The target was the tRNA threonylcarbamoyladenosine biosynthesis protein TsaE from Cyanophyceae.

Target sequence: MTSSLWLPNLQATQALGVTLGETLSPGTVILLTGDLGSGKTTLIQSLGQGLGITDVIVSPTFTLIQEYPEGRVPLYHFDLYRLTPPEVAELHPELYWQGTEIPLGIVAIEWPEQLSQWPSDYLQLRLSHRDNGRQLDWHHQGKGNIPPPLLSL

Starting minibinder sequence: SPYRADYEKIRGLSPAEVRKLRNEIAKEFEEAAEEFGISEETQRRFAVRLMSTGSDAAALAEFLAGLVLPELSEEQQDELLRRFMRLARRFL

Here is the predicted structure of the unmutated complex.
Amino acid sequence: MTSSLWLPNLQATQALGVTLGETLSPGTVILLTGDLGSGKTTLIQSLGQGLGITDVIVSPTFTLIQEYPEGRVPLYHFDLYRLTPPEVAELHPELYWQGTEIPLGIVAIEWPEQLSQWPSDYLQLRLSHRDNGRQLDWHHQGKGNIPPPLLSL
Amino acid sequence: SPYRADYEKIRGLSPAEVRKLRNEIAKEFEEAAEEFGISEETQRRFAVRLMSTGSDAAALAEFLAGLVLPELSEEQQDELLRRFMRLARRFL
């Protein structure tokens, strides 16, 4: 399913992130796209707040994968910007959503274009500038439920 | 290797402990890379190699035991390994 949401200001982006953090089920994979300054970092930080994470959340551009186990469910944050698809495959990112050896949590992947194979179940979020705010275009693939905050009334 | 006992300790870590230590090593290396002037290419290759150890305690221990960074002097290499082993010892 694909749709759009208007985020008129920073507070709207933050409120969406917090609600997602409070409600997303473990095993959810979020694929984040959007230009620099589009609000991806704000959304992930607010997601962490909704999960109850107290650590500072920054994009793991250098460390590649950062794990935050302390909240409601774990957050697994990836930044693939600097990697090639073969290098990403060597990280075995699928282990984070298979539920075998790594406890299920919320996976948030920046620059998912570098994944050689996308998961069968994912939530793609694309942030772009629009007027004085942001447009969120989202696409849900798979058998999971669409998070209620993404559904327009 | 002066760290044989440390590598054996690392091999005994649980999967969760391996991932936590791996992440702490990555953060320590980011700081050291800035301090020692390690190239962006070397930083990327280090991070990929480290993170590809996954939850595998033996793989992490082998990565550290075989680590060679050509851009570092012998003293810098020794200091870096000391920092990593200090992190590992916290998991007693």

All structures and outcomes were computed rather than measured, so every effect on binding is a prediction.

## Trial 1: Val48

Threonine in place of Val48, applied to the starting binder, yielded much looser predicted binding. In helix 3, the valine had rested against target Glu87, whereas threonine only grazed target Leu64, Leu83, Glu87, Glu90 and Leu91. Binder Asn23 gained contact with target Gln66, but the new hydroxyl probably suited its partly hydrophobic surroundings poorly. The starting design remained the parent.

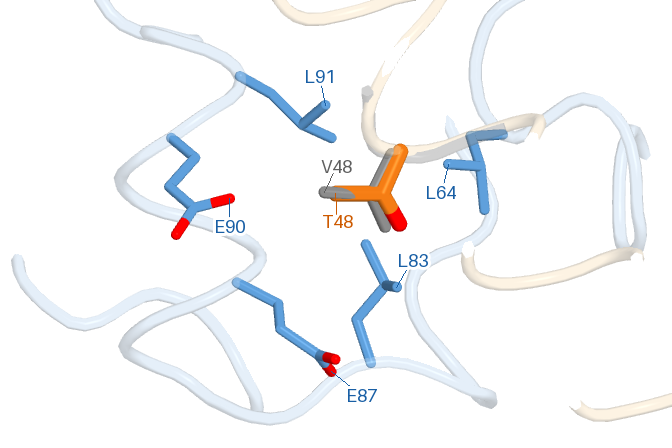
Threonine (orange) in place of Val48 (gray), with target Leu64, Leu83, Glu87, Glu90 and Leu91 in blue. In every panel, a dashed line is a polar contact in that particular model; only those that persist from model to model count as bonds in the text.

## Trial 2: Asn23

With glutamine in place of Asn23, the binder was predicted to bind better. From helix 2, the asparagine had scarcely reached target Ile65, Gln66 and Glu67. Glutamine lay against Gln66 and Glu67 and hydrogen-bonded to the Glu67 backbone, suggesting that its extra methylene allowed a closer fit to this strand. This variant became the parent.

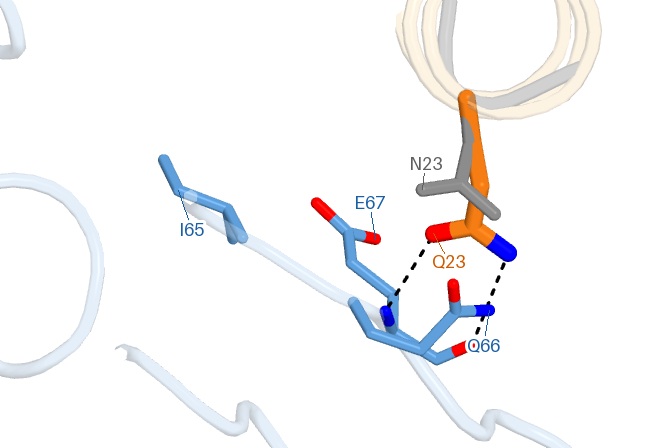
Glutamine in place of Asn23, with target Ile65, Gln66 and Glu67.

## Trial 3: Arg22, Gln23, Lys27 and Glu40

Under a combination of tyrosine in place of Arg22, asparagine in place of Gln23, glutamine in place of Lys27 and tryptophan in place of Glu40, predicted affinity went down sharply. The variant could not be placed reliably on the target, so its contacts were unknown. In the parent, Arg22 formed a salt bridge with target Glu67 and a hydrogen bond with target Tyr96, while Glu40 paired with target Arg82. Removing these charges and reversing the previous gain plausibly contributed, although no mutation could be singled out. The parent was kept.

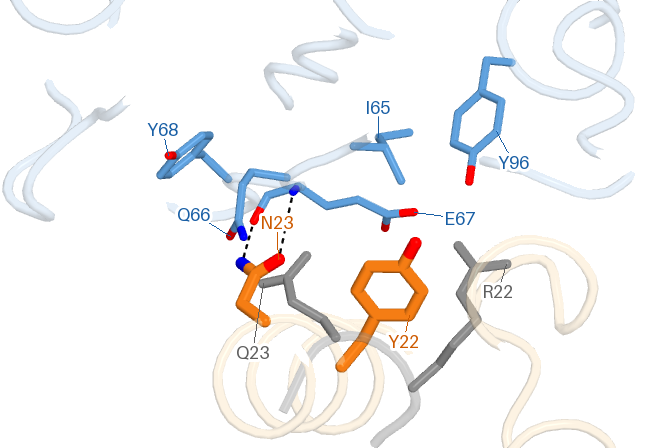
Asparagine in place of Gln23 and tyrosine in place of Arg22, with target Gln66, Glu67 and Tyr96.

## Trial 4: Met51

Isoleucine in place of Met51 in the binder was expected to leave affinity roughly intact. This helix 3 position kept its contact with target Leu64 and added target Ile65 and Leu91, while binder Arg44 lost its packing against target Arg82. The hydrophobic patch appeared to tolerate a branched side chain without net benefit, and the mutation was not adopted.

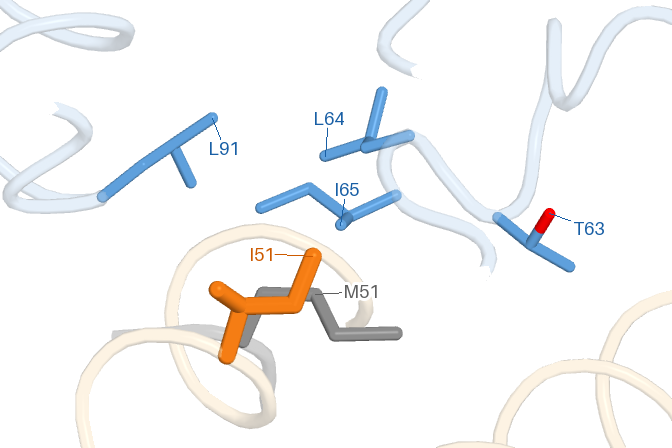
Isoleucine in place of Met51, with target Thr63, Leu64, Ile65 and Leu91.

## Trial 5: Ser52

Arginine in place of Ser52 yielded a much looser binder in the prediction. Both side chains lay against target Glu90 from helix 3, and arginine formed no salt bridge despite its complementary charge. The contacts did not explain the loss, and the parent was retained.

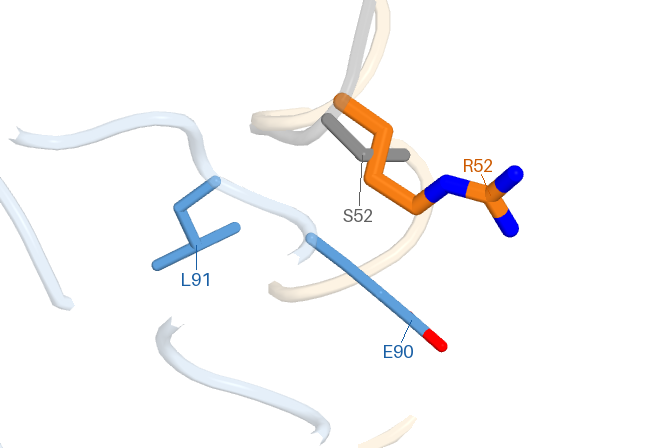
Arginine in place of Ser52, with target Glu90 and Leu91.

## Trial 6: Ala47

As for tryptophan in place of Ala47, the binder ended up with far worse predicted binding. The helix 3 alanine had contacted target Leu64, and tryptophan extended along the same loop to Phe62 and Thr63. However, binder Arg44 no longer packed against target Arg82, so the large, rigid indole may have disturbed the neighboring fit. The mutation was discarded.

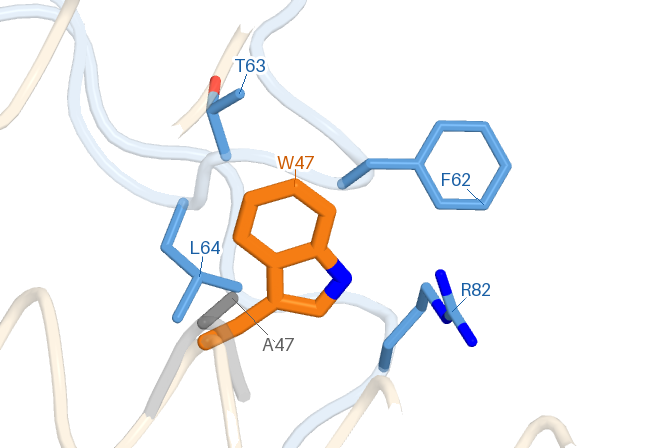
Tryptophan in place of Ala47, with target Phe62, Thr63, Leu64 and Arg82.

## Trial 7: Gln43

With arginine in place of Gln43, computed affinity held about steady. The helix 3 glutamine had only brushed target Phe62, and arginine made similarly faint contact with Phe62 and target Arg82. The position seemed peripheral, and the parent was unchanged.

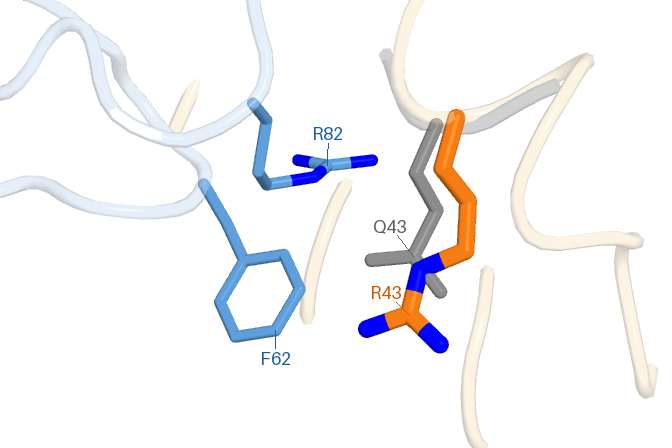
Arginine in place of Gln43, with target Phe62 and Arg82.

## Trial 8: Arg19

Glutamine in place of Arg19 was expected to lower affinity greatly. In helix 2, the arginine had lain against target Glu67 and Ile102 and formed a salt bridge with Glu67. The shorter, neutral glutamine hardly reached Glu67, and binder Met51 also lost its packing against target Leu64. Arginine's charge, reach and shape may all have mattered, and it was retained.

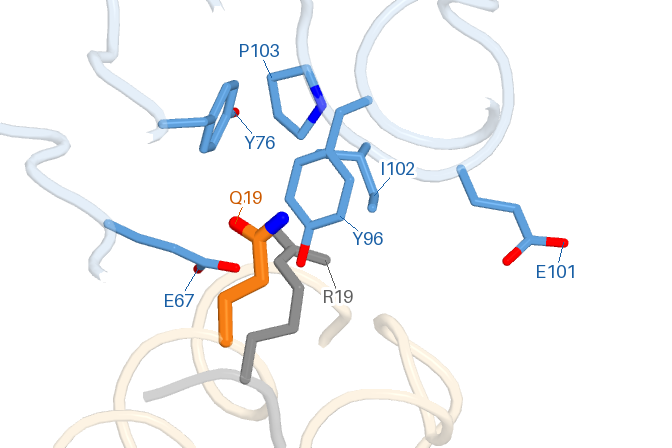
Glutamine in place of Arg19, with target Glu67, Tyr96, Ile102 and Pro103.

## Trial 9: Met51

Tyrosine in place of Met51, applied to the parent, yielded much looser modeled binding. Tyrosine exchanged methionine's contact with target Leu64 for packing against target Ile65 and Leu91 and hydrogen bonds to the backbone of target Thr63 and Ile65. Binder Glu30 and Glu40 also gained contact with target Thr63 and Phe62, respectively. These additions may not have repaid the loss of Leu64 packing or the cost of burying a hydroxyl. The parent kept methionine.

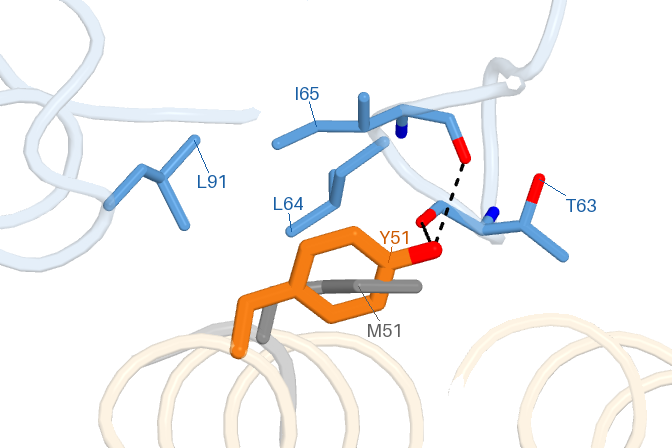
Tyrosine in place of Met51, with target Thr63, Leu64, Ile65 and Leu91.

## Trial 10: Glu30, Arg44, Met51 and Ser55

With aspartate in place of Glu30, methionine in place of Arg44, valine in place of Met51 and alanine in place of Ser55, the binder was predicted to bind far worse. In helix 2, Asp30 only skimmed target Phe62, against which glutamate had rested. In helix 3, Met44 contacted target Phe62, Arg82 and Leu83 but could not keep the salt bridge to target Glu87.

Val51 met target Leu64, Ile65 and Leu91, and binder Glu40 gained contact with Phe62. In a binder loop, Ala55 lost serine's faint contact with target Glu101 and Ile102. The missing salt bridge and the shorter acid were plausible causes, but neither was tested alone. None of the mutations was kept.

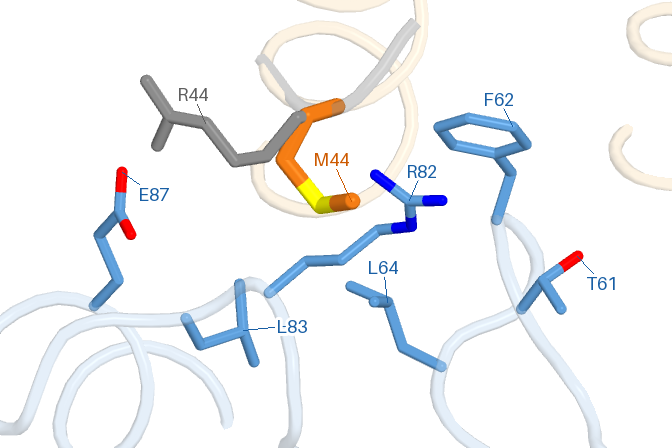
Methionine in place of Arg44, with target Phe62, Arg82, Leu83 and Glu87.

## Trial 11: Gln23, Gln43, Arg44 and Met51

Under asparagine in place of Gln23, arginine in place of Gln43, glutamine in place of Arg44 and isoleucine in place of Met51, predicted affinity went down. Asn23 kept the hydrogen bond to the target Glu67 backbone but lost the packing along that strand. Gln44 stayed against target Leu83, lost target Arg82, and replaced the salt bridge to target Glu87 with a hydrogen bond.

Several contacts were added: binder Arg43 and Glu40 with target Phe62, binder Ile51 with target Ile65 and Leu91, binder Lys27 with target Gln66, and binder Ala47 with target Thr63. Because Arg43 and Ile51 had each been neutral alone, positions 23 and 44 were the likelier sources of the decline. The parent was retained.

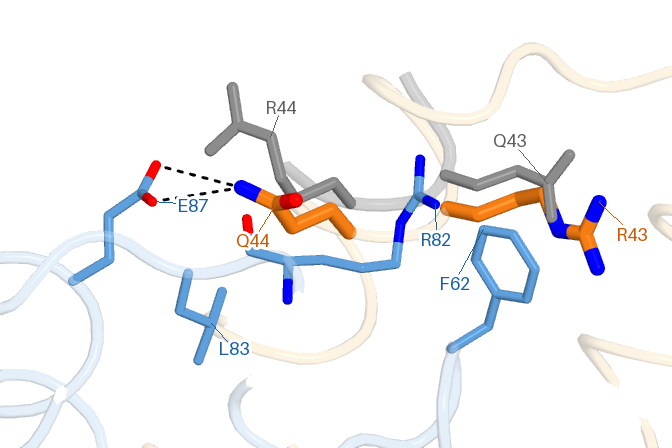
Glutamine in place of Arg44 and arginine in place of Gln43, with target Phe62, Arg82, Leu83 and Glu87.

## Trial 12: Arg19

Lysine in place of Arg19 was expected to reduce affinity severely. No dependable bound arrangement emerged, so the fate of the contacts with target Glu67 and Ile102 was unknown. Positive charge alone appeared insufficient, perhaps because lysine lacks arginine's reach and its flat, hydrogen-bonding guanidinium group. The mutation was dropped.

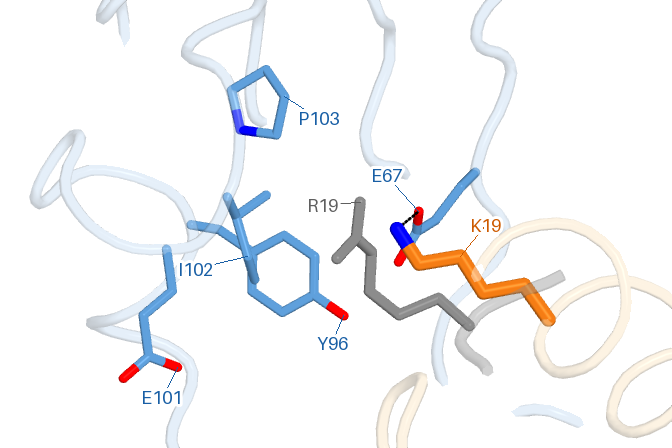
Lysine in place of Arg19, with target Glu67, Tyr96, Glu101, Ile102 and Pro103.

## Trial 13: Arg19

Glutamate in place of Arg19 yielded a far looser binder in the calculation. The variant's placement was again uncertain, but an acid would probably be repelled by target Glu67, the arginine's former partner. The parent kept Arg19.

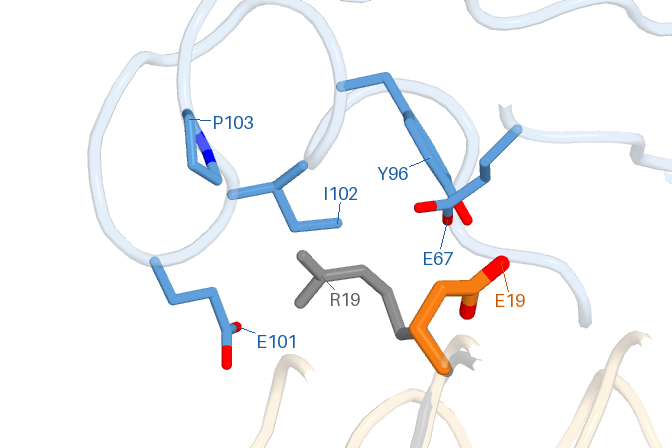
Glutamate in place of Arg19, laid onto the parent's pose, with target Glu67, Tyr96, Glu101, Ile102 and Pro103.

## Trial 14: Lys27

As for phenylalanine in place of Lys27, the binder was predicted to bind about as well as before. From helix 2, the ring settled against target Thr63 and Gln66, which lysine had only grazed, and binder Met51 gained contact with target Ile65. Aromatic packing against the polar threonine and glutamine apparently offered little, and the mutation was not carried forward.

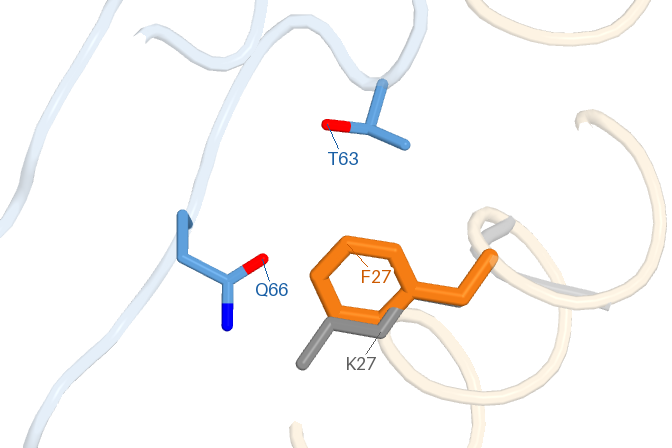
Phenylalanine in place of Lys27, with target Thr63 and Gln66.

## Trial 15: Ala47, Val48, Met51 and Ser52

Leucine in place of Ala47, isoleucine in place of Val48, tryptophan in place of Met51 and arginine in place of Ser52 were together expected to raise affinity. Leu47 kept target Leu64 and added Phe62 and Thr63, while Ile48 kept target Glu87 and Glu90 and added Leu91. Trp51 hydrogen-bonded to the target Thr63 backbone and reached target Ile65 and Leu91 while, unlike tyrosine, preserving contact with Leu64. Arg52 exchanged packing against target Glu90 for a hydrogen bond to its backbone and lay against target Leu91 and His92.

Elsewhere, binder Phe29 and Ala33 gained contact with target Phe62, and binder Arg19 shifted from target Ile102 to Pro103. Fuller coverage of the hydrophobic patch by helix 3 was a plausible explanation, but no single mutation could be credited. Arg52 had been strongly unfavorable alone, suggesting that its effect depended on its neighbors. All four mutations were kept.

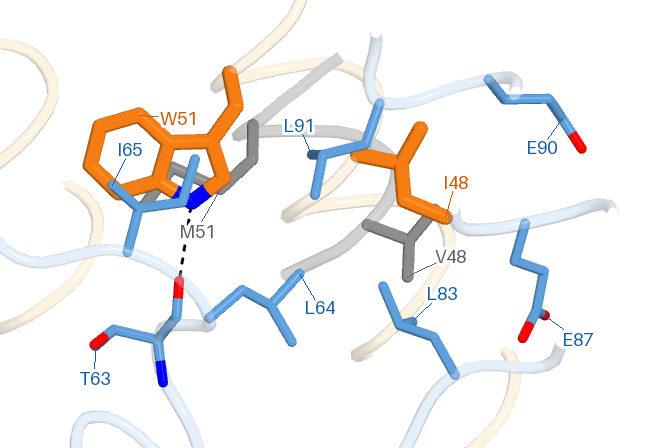
Isoleucine in place of Val48 and tryptophan in place of Met51, with target Thr63, Leu64, Ile65, Glu87, Glu90 and Leu91.

## Resulting design and target preferences

The best design combined Gln23 with Leu47, Ile48, Trp51 and Arg52. It was predicted to bind far better than the starting design, and its interface was modeled with confidence.

Final sequence: SPYRADYEKIRGLSPAEVRKLRQEIAKEFEEAAEEFGISEETQRRFLIRLWRTGSDAAALAEFLAGLVLPELSEEQQDELLRRFMRLARRFL

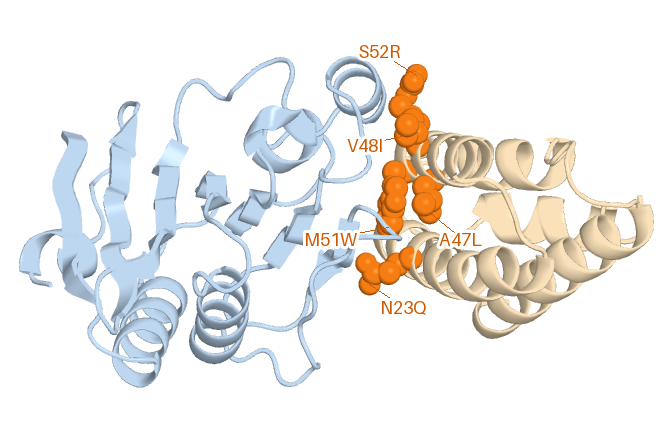
The final complex, with the target in pale blue, the binder in pale orange and the side chains that differ from the start as orange spheres.

On binder helix 2, the predictions favored arginine at positions 19 and 22, both paired with target Glu67, and glutamine at 23 against the same strand. Positions 19 and 23 were tested singly, whereas support for Arg22 was indirect. Binder Ala26, Phe29, Glu30 and Ala33 covered the target loop at Phe62 and Thr63.

On helix 3, the favored design paired Glu40, Arg44 and Arg45 with target Arg82, Glu87 and Glu90, respectively. It placed hydrophobic side chains at 47, 48 and 51 across target Phe62, Leu64, Ile65 and Leu91, with Arg52 alongside, although those mutations were favored only as a set.

The predictions argued against replacing binder Arg19, even with lysine, and against introducing threonine at 48, tryptophan at 47, tyrosine at 51 or arginine at 52 alone. Combinations that removed the charge at 44 also fared poorly, and the single mutations at 27 and 43 made little difference. Added contacts did not by themselves improve predicted binding, which rose only in designs that extended the packing while preserving the existing salt bridges.